Nanobody design against a Micrococcales YCII-related domain-containing protein

The target was a YCII-related domain-containing protein from Micrococcales.

Target sequence: MSDDGRPSNLTSPDERTTSPTTDRYDESEDDMPEDDLPETVWFALQHSRGPTVPAGTAVADDPGIAEHYAFLRRRLAAGQLVAAGPLADEPGAGLTVLAVDTLDEAERLATRDDQSVVAGVLTVRVRPWRVVLRGSAR

Starting nanobody, numbered sequentially rather than by an antibody scheme: QVQLVESGGGLVQAGGSLRLSCAASGIEVSKVNMAWYRQDPGKQRALVARILSDGTTNYDDSVKGRFTISRDNAKNTVHLQMNSLKPEDTAVYYCNAYDSSAGKSYWGQGTQVTVSS

A model of the two together, with the target as the first chain:
């Protein structure tokens, strides 16, 4: 009688294998409290028409818009630009996403380094964006 | 009280030159963004040239190479040198100051430029 069902006492490893990664109990994909996740925070820069662009003039036609593109190129060269582009549903509207360390740095860059904002060609609203999910879609 | 007073407009033949001046009081031209706009009858004002407090300039494409905006901080004035003038440059020209920290613009009363062919 050499049938040793007791070696199947190795079922313990199955528990250990299916045992928690310490946090597996929480399976928090459906309920991801902000306190429990490593956070990536990026900064959304929402742009719109500024007060120095006359009502009959498109923002894209103000020569100061070139300063906005120069700002974007500086952010790209510094490795700080996640993405940028016009919002297609409103002329003069745009969205830029920056990867920088703090809200204060994002606000300084957005309001002082963007000469189109300094000139009043664009206005900007800087918003911290907590990146909870990131896909790989194109 | 902020005041902007334009001068130097007038009648000139095509190919000629004019120098517009904007004397500012109540605001320092070195600390704000200064600009020249033009207005045609029945139309909205359009940017001609801008000079930012850091010296950055912007020009409308129709005036590049012909017009130059400049600032004289000692006299608290802004100028528009207008060369190689064309009949289509005929308009009322307005001086503008934009204080970006306050989000506030100030305007002069304008000076007429008329370019005859």
């Amino acid at each position: 009688m050499s049938d040793d069902g007791r070696p199947s006492n190795l079922t313990s490893p199955d528990e250990r294998t299916t045992s928690p990664t310490t946090d597996r109990y929480d399976e928090s994909e459906d309920d991801m409290p902000e306190d429990d996740l490593p956070e990536t925070v990026w900064f959304a820069l929402q742009h719109s028409r500024g007060p120095t662009v006359p009502a009959g003039t498109a923002v894209a036609d103000d020569p100061g818009i070139a300063e906005h593109y120069a700002f974007l190129r500086r952010r790209l060269a510094a490795g700080q630009l996640v993405a940028a582009g016009p919002l297609a549903d409103e002329p003069g509207a745009g969205l830029t996403v920056l990867a920088v360390d703090t809200l204060d740095e994002a606000e300084r860059l957005a309001t002082r380094d963007d000469q189109s904002v300094v000139a009043g060609v664009l206005t900007v609203r800087v918003r911290p964006w907590r990146v909870v999910l990131r896909g790989s879609a194109r | 009280q902020v005041q902007l007073v334009e001068s130097g407009g007038g009648l000139v033949q095509a190919g000629g030159s004019l120098r517009l001046s904007c004397a500012a009081s109540g605001i320092e031209v070195s600390k704000v963004n200064m600009a020249w706009y033009r207005q045609d009858p029945g139309k909205q004002r359009a940017l001609v040239a801008r000079i930012l407090s850091d010296g950055t300039t912007n020009y409308d494409d129709s005036v590049k190479g012909r017009f130059t905006i400049s600032r004289d901080n000692a006299k608290n004035t802004v100028h528009l040198q207008m060369n190689s003038l064309k009949p289509e440059d005929t308009a009322v020209y307005y001086c503008n100051a934009y204080d970006s920290s306050a989000g506030k613009s100030y305007w002069g009363q304008g000076t007429q430029v008329t370019v005859s062919s």

All structures and binding effects described here were computed, and none was measured.

The first mutant, D54->N in CDR2 of the nanobody, ranked higher than the starting design. The aspartate had only grazed the target's Q115, whereas the asparagine formed a hydrogen bond with it. An amide can donate as well as accept hydrogen bonds, and it avoids placing a negative charge against an acidic target, so either property may have helped. Binder T56 loosened its contact with target E67. This mutant became the running best.

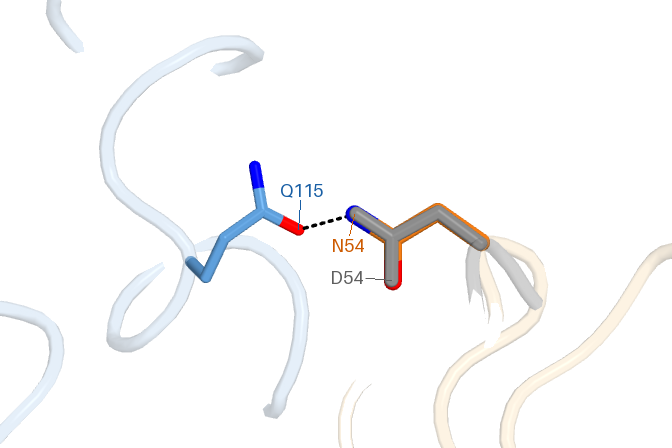
D54->N beside target Q115, with the old side chain in gray, the new one in orange and target residues in blue. These views use one predicted model apiece and draw its polar contacts as dashes; only those that persist from model to model count as bonds in the text.

R50->Q, also in CDR2, ranked far lower than the running best. The arginine had formed a salt bridge with target D62 and rested against target A119. With glutamine, the complex could not be modelled reliably. Glutamine is shorter and uncharged, which suggests that the charge pair with D62 helped hold the nanobody in place. R50 was kept.

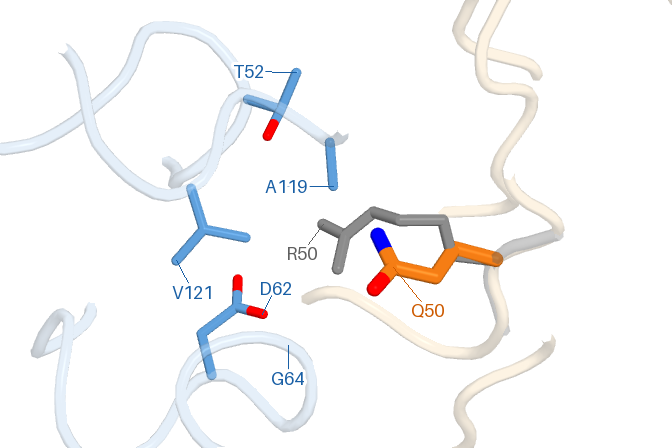
R50->Q with target T52, D62, G64, A119 and V121.

The CDR2 double mutant L52->F/T56->K underperformed by a wide margin in silico. Phenylalanine kept the leucine's contacts with target Q115 and A119 and also reached E67, while the lysine formed a salt bridge with E67. Binder N33 and Y98 gained packing against target V118, but N54 lost its hydrogen bond to Q115 and N58 left G64. The bulky ring may have crowded its neighbours, although the two mutations could not be judged separately here. Neither was retained.

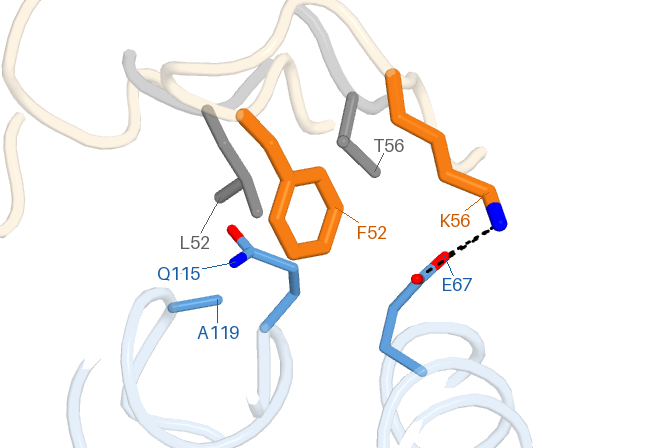
L52->F/T56->K with target E67, Q115 and A119.

With L52->F/Y98->R, the modelled interface deteriorated sharply. The binder's Y98, in CDR3, had lain against target P51, T52, A119 and G120, a patch of small residues well suited to a flat aromatic ring. The mutant had no dependable placement on the target. A flexible, charged arginine was plausibly a poor substitute for that ring, but the phenylalanine at binder position 52 could also have been responsible.

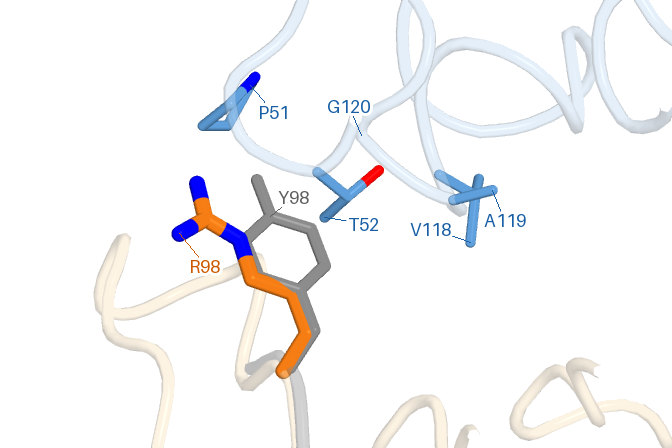
Y98->R, laid onto the earlier design's pose, with target P51, T52, V118, A119 and G120.

L52->R/Y98->F ranked far below the running best. The prediction did not settle on a binding mode, so no new contacts could be read. Phenylalanine preserved the ring at binder position 98 and removed only the hydroxyl, whereas arginine brought a long, charged side chain to where leucine had met target Q115 and A119. The arginine was the more drastic change, but this pair did not show whether the hydroxyl was dispensable.

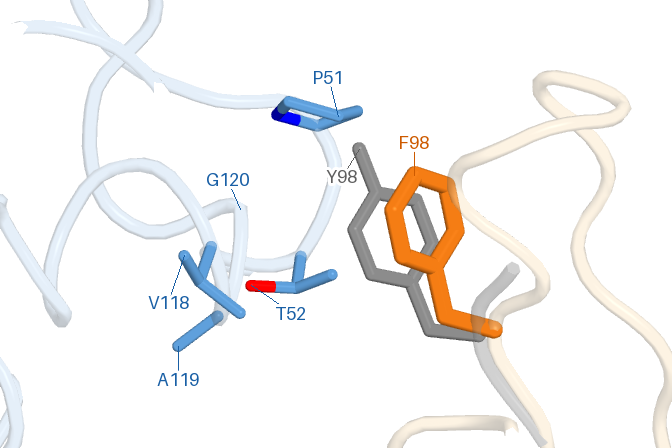
Y98->F, laid onto the earlier design's pose, with target P51, T52, V118, A119 and G120.

The mutant L52->N/Y98->N underperformed heavily in silico. Both original binder side chains had touched target A119, and both were replaced by a small polar amide. No trustworthy complex emerged. Losing so much nonpolar surface around one target residue was a plausible cause, though the share of each mutation was unknown. L52 and Y98 stayed.

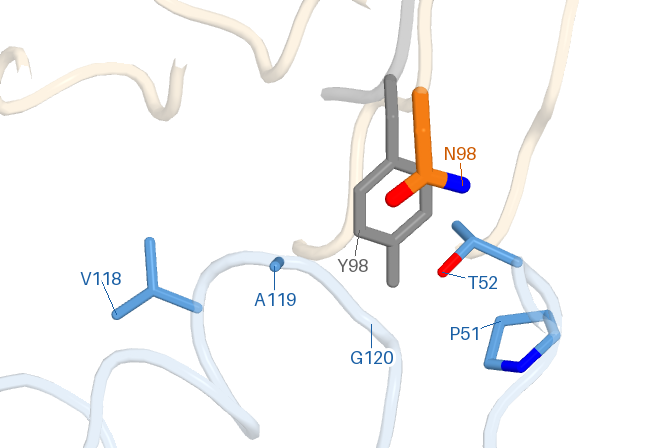
Y98->N with target P51, T52, V118, A119 and G120.

T57->R/N58->W, at adjacent CDR2 positions, ranked much lower. The binder's T57 had been only marginally in contact with target E67, while N58 had sat against P63 and G64 and hydrogen-bonded to E67. The mutant's position on the target was too uncertain to interpret. Arginine might in principle have paired with the glutamate, but tryptophan could not reproduce the asparagine's geometry and may have been too large to lie against this helix.

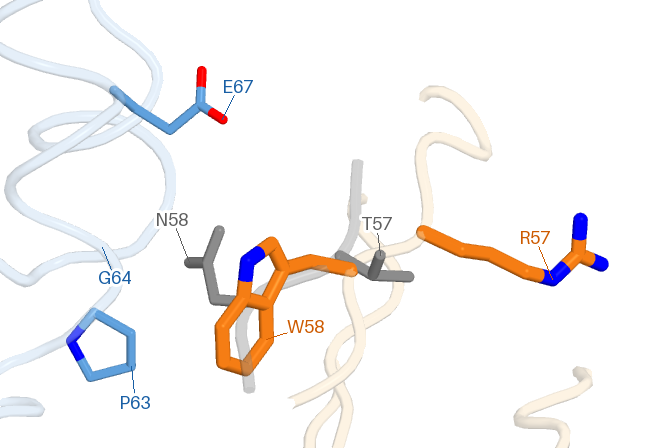
T57->R/N58->W with target P63, G64 and E67.

The single mutant L52->V ranked lower than the running best. Valine touched target V118 but gave up the leucine's contacts with Q115 and A119, and binder N58 lost its hydrogen bond to E67. Since valine is also hydrophobic, the likely problem was shape: a shorter side chain, branched close to the backbone, did not reach the same surface. Leucine was kept.

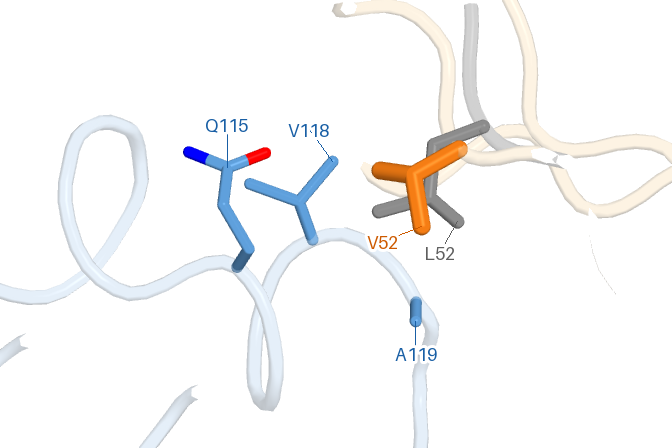
L52->V with target Q115, V118 and A119.

The modelled interface deteriorated greatly with N54->K/Y59->W, both in CDR2. Lysine gave up the asparagine's hydrogen bond to target Q115 and only brushed that residue and R112, whose positive charge made it an unsuitable neighbour. Tryptophan, like the tyrosine before it, hardly reached target P63. Binder N58 also lost its contact with G64 and its hydrogen bond to E67. The lost polar contacts could account for the decline, but neither mutation was tested alone.

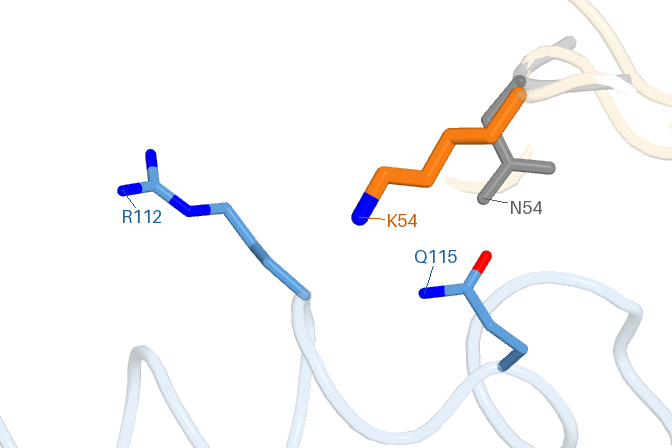
N54->K with target R112 and Q115.

L52->Q ranked about level with the running best. Glutamine still lay against target A119 and replaced the leucine's packing on Q115 with hydrogen bonds to that residue's side chain and backbone. Binder T56 regained its contact with E67. Set beside valine and phenylalanine, this suggested that the position needed suitable reach and modest bulk more than strict hydrophobicity. With no clear gain, the mutation was not adopted.

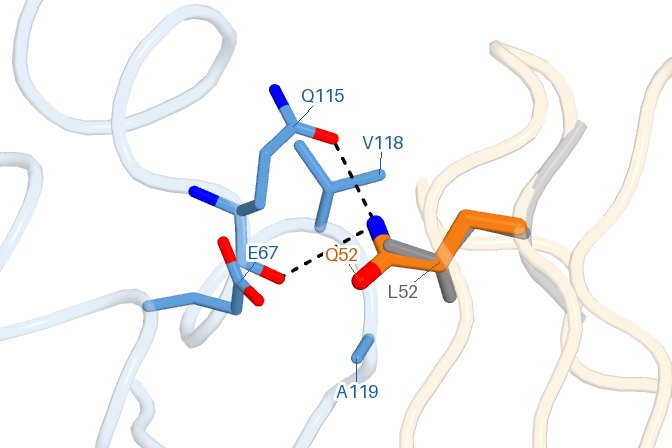
L52->Q with target E67, Q115, V118 and A119.

T56->L/S105->Q, combining CDR2 and CDR3 mutations, outperformed the running best in silico. Where threonine had only skimmed target E67, leucine packed against both E67 and Q115, whose side chains offer nonpolar carbons below their polar tips. The serine had made no lasting target contact, but the longer glutamine hydrogen-bonded to the backbone of target P51 and rested on T52. Both mutations added contacts, so the gain could not be assigned to one. This mutant became the running best, carrying N54, L56 and Q105.

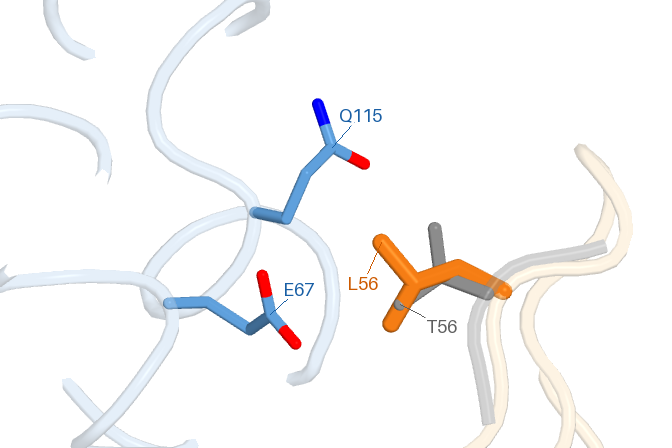
T56->L with target E67 and Q115.

L56->R/S100->I left the ranking essentially unchanged. Arginine exchanged the leucine's packing on target E67 for a salt bridge and stayed against Q115. In CDR3, isoleucine packed against target V118, which the serine by then scarcely touched. The contacts looked favorable and did not explain the lack of gain, although an exposed salt bridge often yields little once the cost of displacing water is paid. Neither mutation was carried forward.

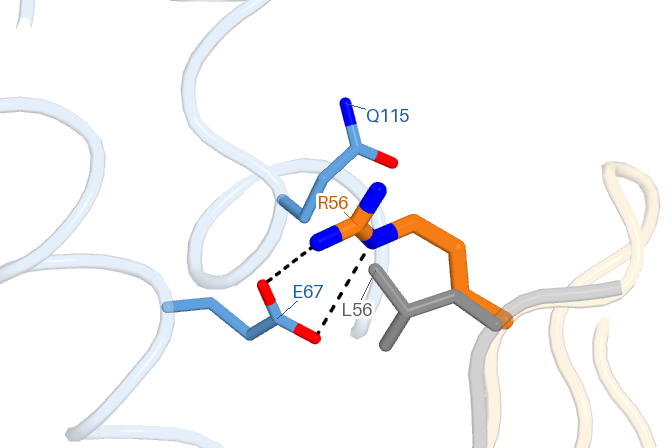
L56->R with target E67 and Q115.

The modelled interface improved with N58->M/S100->L. Methionine gave up the asparagine's hydrogen bond to target E67 but spread across P63, G64, E67 and A119, as a flexible nonpolar chain can on an uneven surface. Leucine supplied a hydrophobic partner for target V118. Elsewhere, binder R50 traded its A119 contact for hydrogen bonds to the side chain and backbone of target T52. Framework Q44 recovered a hydrogen bond to the backbone of target G56, and Q105 stopped packing against target T52. Both mutations joined the running best.

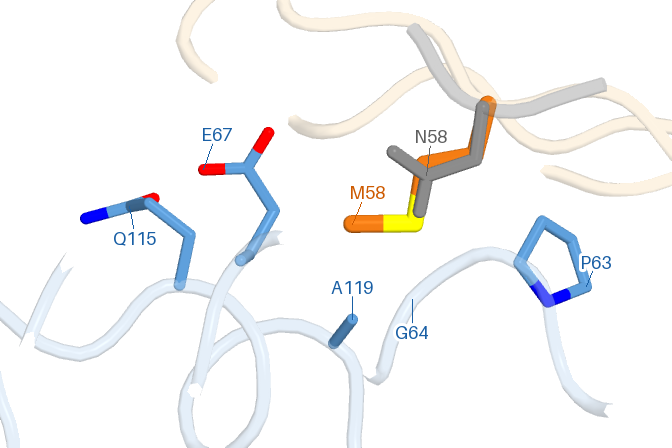
N58->M with target P63, G64, E67, Q115 and A119.

L56->K/L100->P performed about as well as the running best in silico. Lysine kept the packing against target E67 and Q115 and added a salt bridge to E67, while proline withdrew almost entirely from V118. A gain and a loss may have cancelled, or both may have been small. Lysine was tolerated at position 56 here, which pointed toward phenylalanine, or the combination, as the trouble in L52->F/T56->K. Both leucines were retained.

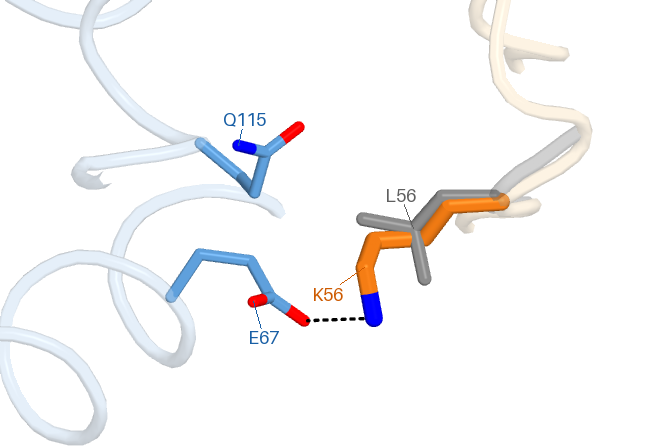
L56->K with target E67 and Q115.

On its own, L100->R ranked neither clearly higher nor lower. Arginine maintained the contact with target V118, extended to V117 and hydrogen-bonded to the backbone of T111. Its aliphatic stem apparently stood in for leucine, but the added contacts brought no net predicted benefit. Binder position 100 therefore seemed permissive, and L100 stayed.

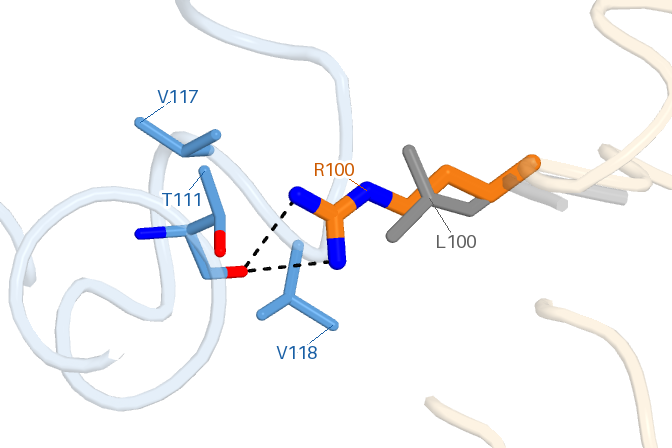
L100->R with target T111, V117 and V118.

M58->Q underperformed the running best in silico. Of the methionine's contacts with target P63, G64, E67 and A119, glutamine retained only G64, and binder Q44 lost its hydrogen bond to the backbone of target G56. The two side chains are similar in length, so methionine's nonpolar end was probably what suited this site. This single mutation also supported a real contribution from M58 to the earlier improvement, and methionine was kept.

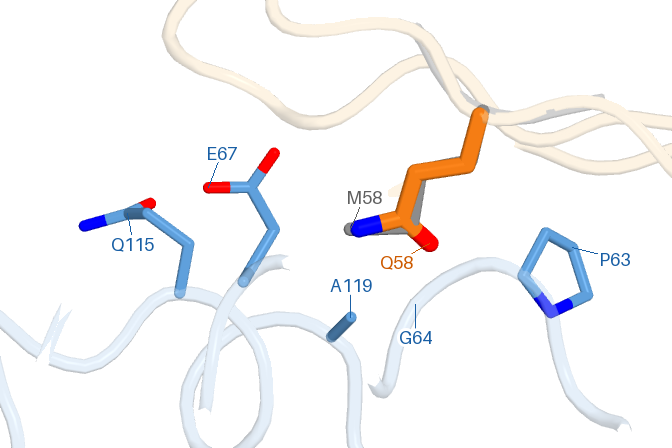
M58->Q with target P63, G64, E67, Q115 and A119.

Y59->F/Y98->D ranked far lower than the running best. No reliable arrangement of the two proteins was found. The binder's Y59 had only grazed target P63, and it lost just a hydroxyl. Aspartate, by contrast, replaced the ring covering target P51, T52, A119 and G120 with a short, charged group. That made Y98->D the likelier cause, although it was not isolated. Both tyrosines were kept.

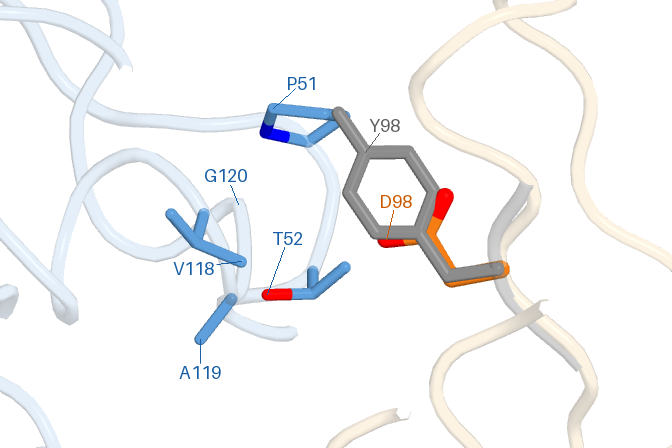
Y98->D, laid onto the earlier design's pose, with target P51, T52, V118, A119 and G120.

The best design overall was D54->N/T56->L/N58->M/S100->L/S105->Q. It ranked far higher than the starting nanobody, and its interface was predicted with confidence.

Its sequence was: QVQLVESGGGLVQAGGSLRLSCAASGIEVSKVNMAWYRQDPGKQRALVARILSNGLTMYDDSVKGRFTISRDNAKNTVHLQMNSLKPEDTAVYYCNAYDLSAGKQYWGQGTQVTVSS

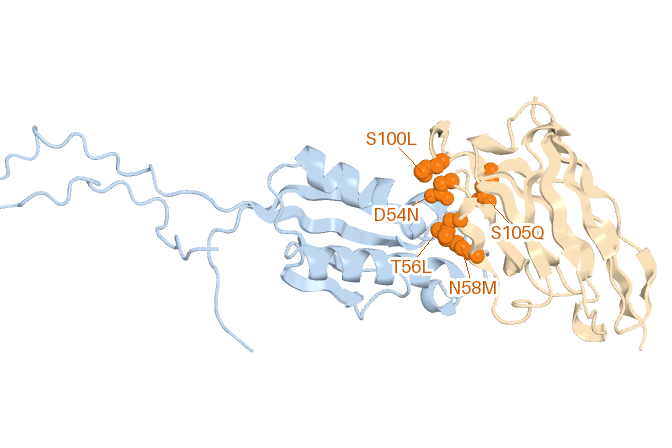
The whole final complex, with the target in pale blue, the binder in pale orange and side chains that differ from the start as orange spheres.

The predictions favored a binder that covered the target's P51 to G56 loop, D62, and the helical residues around P63, E67, Q115 and A119. The clearest requirement was arginine at binder position 50, paired with target D62. Tyrosine at 98, covering target P51, T52, A119 and G120, also appeared important: every replacement ranked far lower, though each came with a second mutation. Binder N33 and framework Y37, Q44 and L47 contributed backbone hydrogen bonds or packing and were never varied.

Around these residues, the predictions favored side chains of moderate size: leucine or glutamine at binder position 52 to reach target A119, asparagine at 54 to hydrogen-bond with Q115, and flexible, nonpolar methionine at 58. Leucine at 56 and glutamine at 105 were favored as a pair, the latter reaching the backbone of target P51. Position 56 also accepted arginine or lysine near target E67 in double mutants, without a net gain, and position 100 accepted leucine or arginine against V118.

The predictions argued against replacing R50 with neutral glutamine, shortening L52 to valine or exchanging M58 for a polar amide. On the weaker evidence of double mutants, they also disfavored replacing Y98, placing lysine at 54 or putting large aromatic rings at 52 or 58. An added salt bridge or hydrogen bond was not enough by itself to make a design rank higher.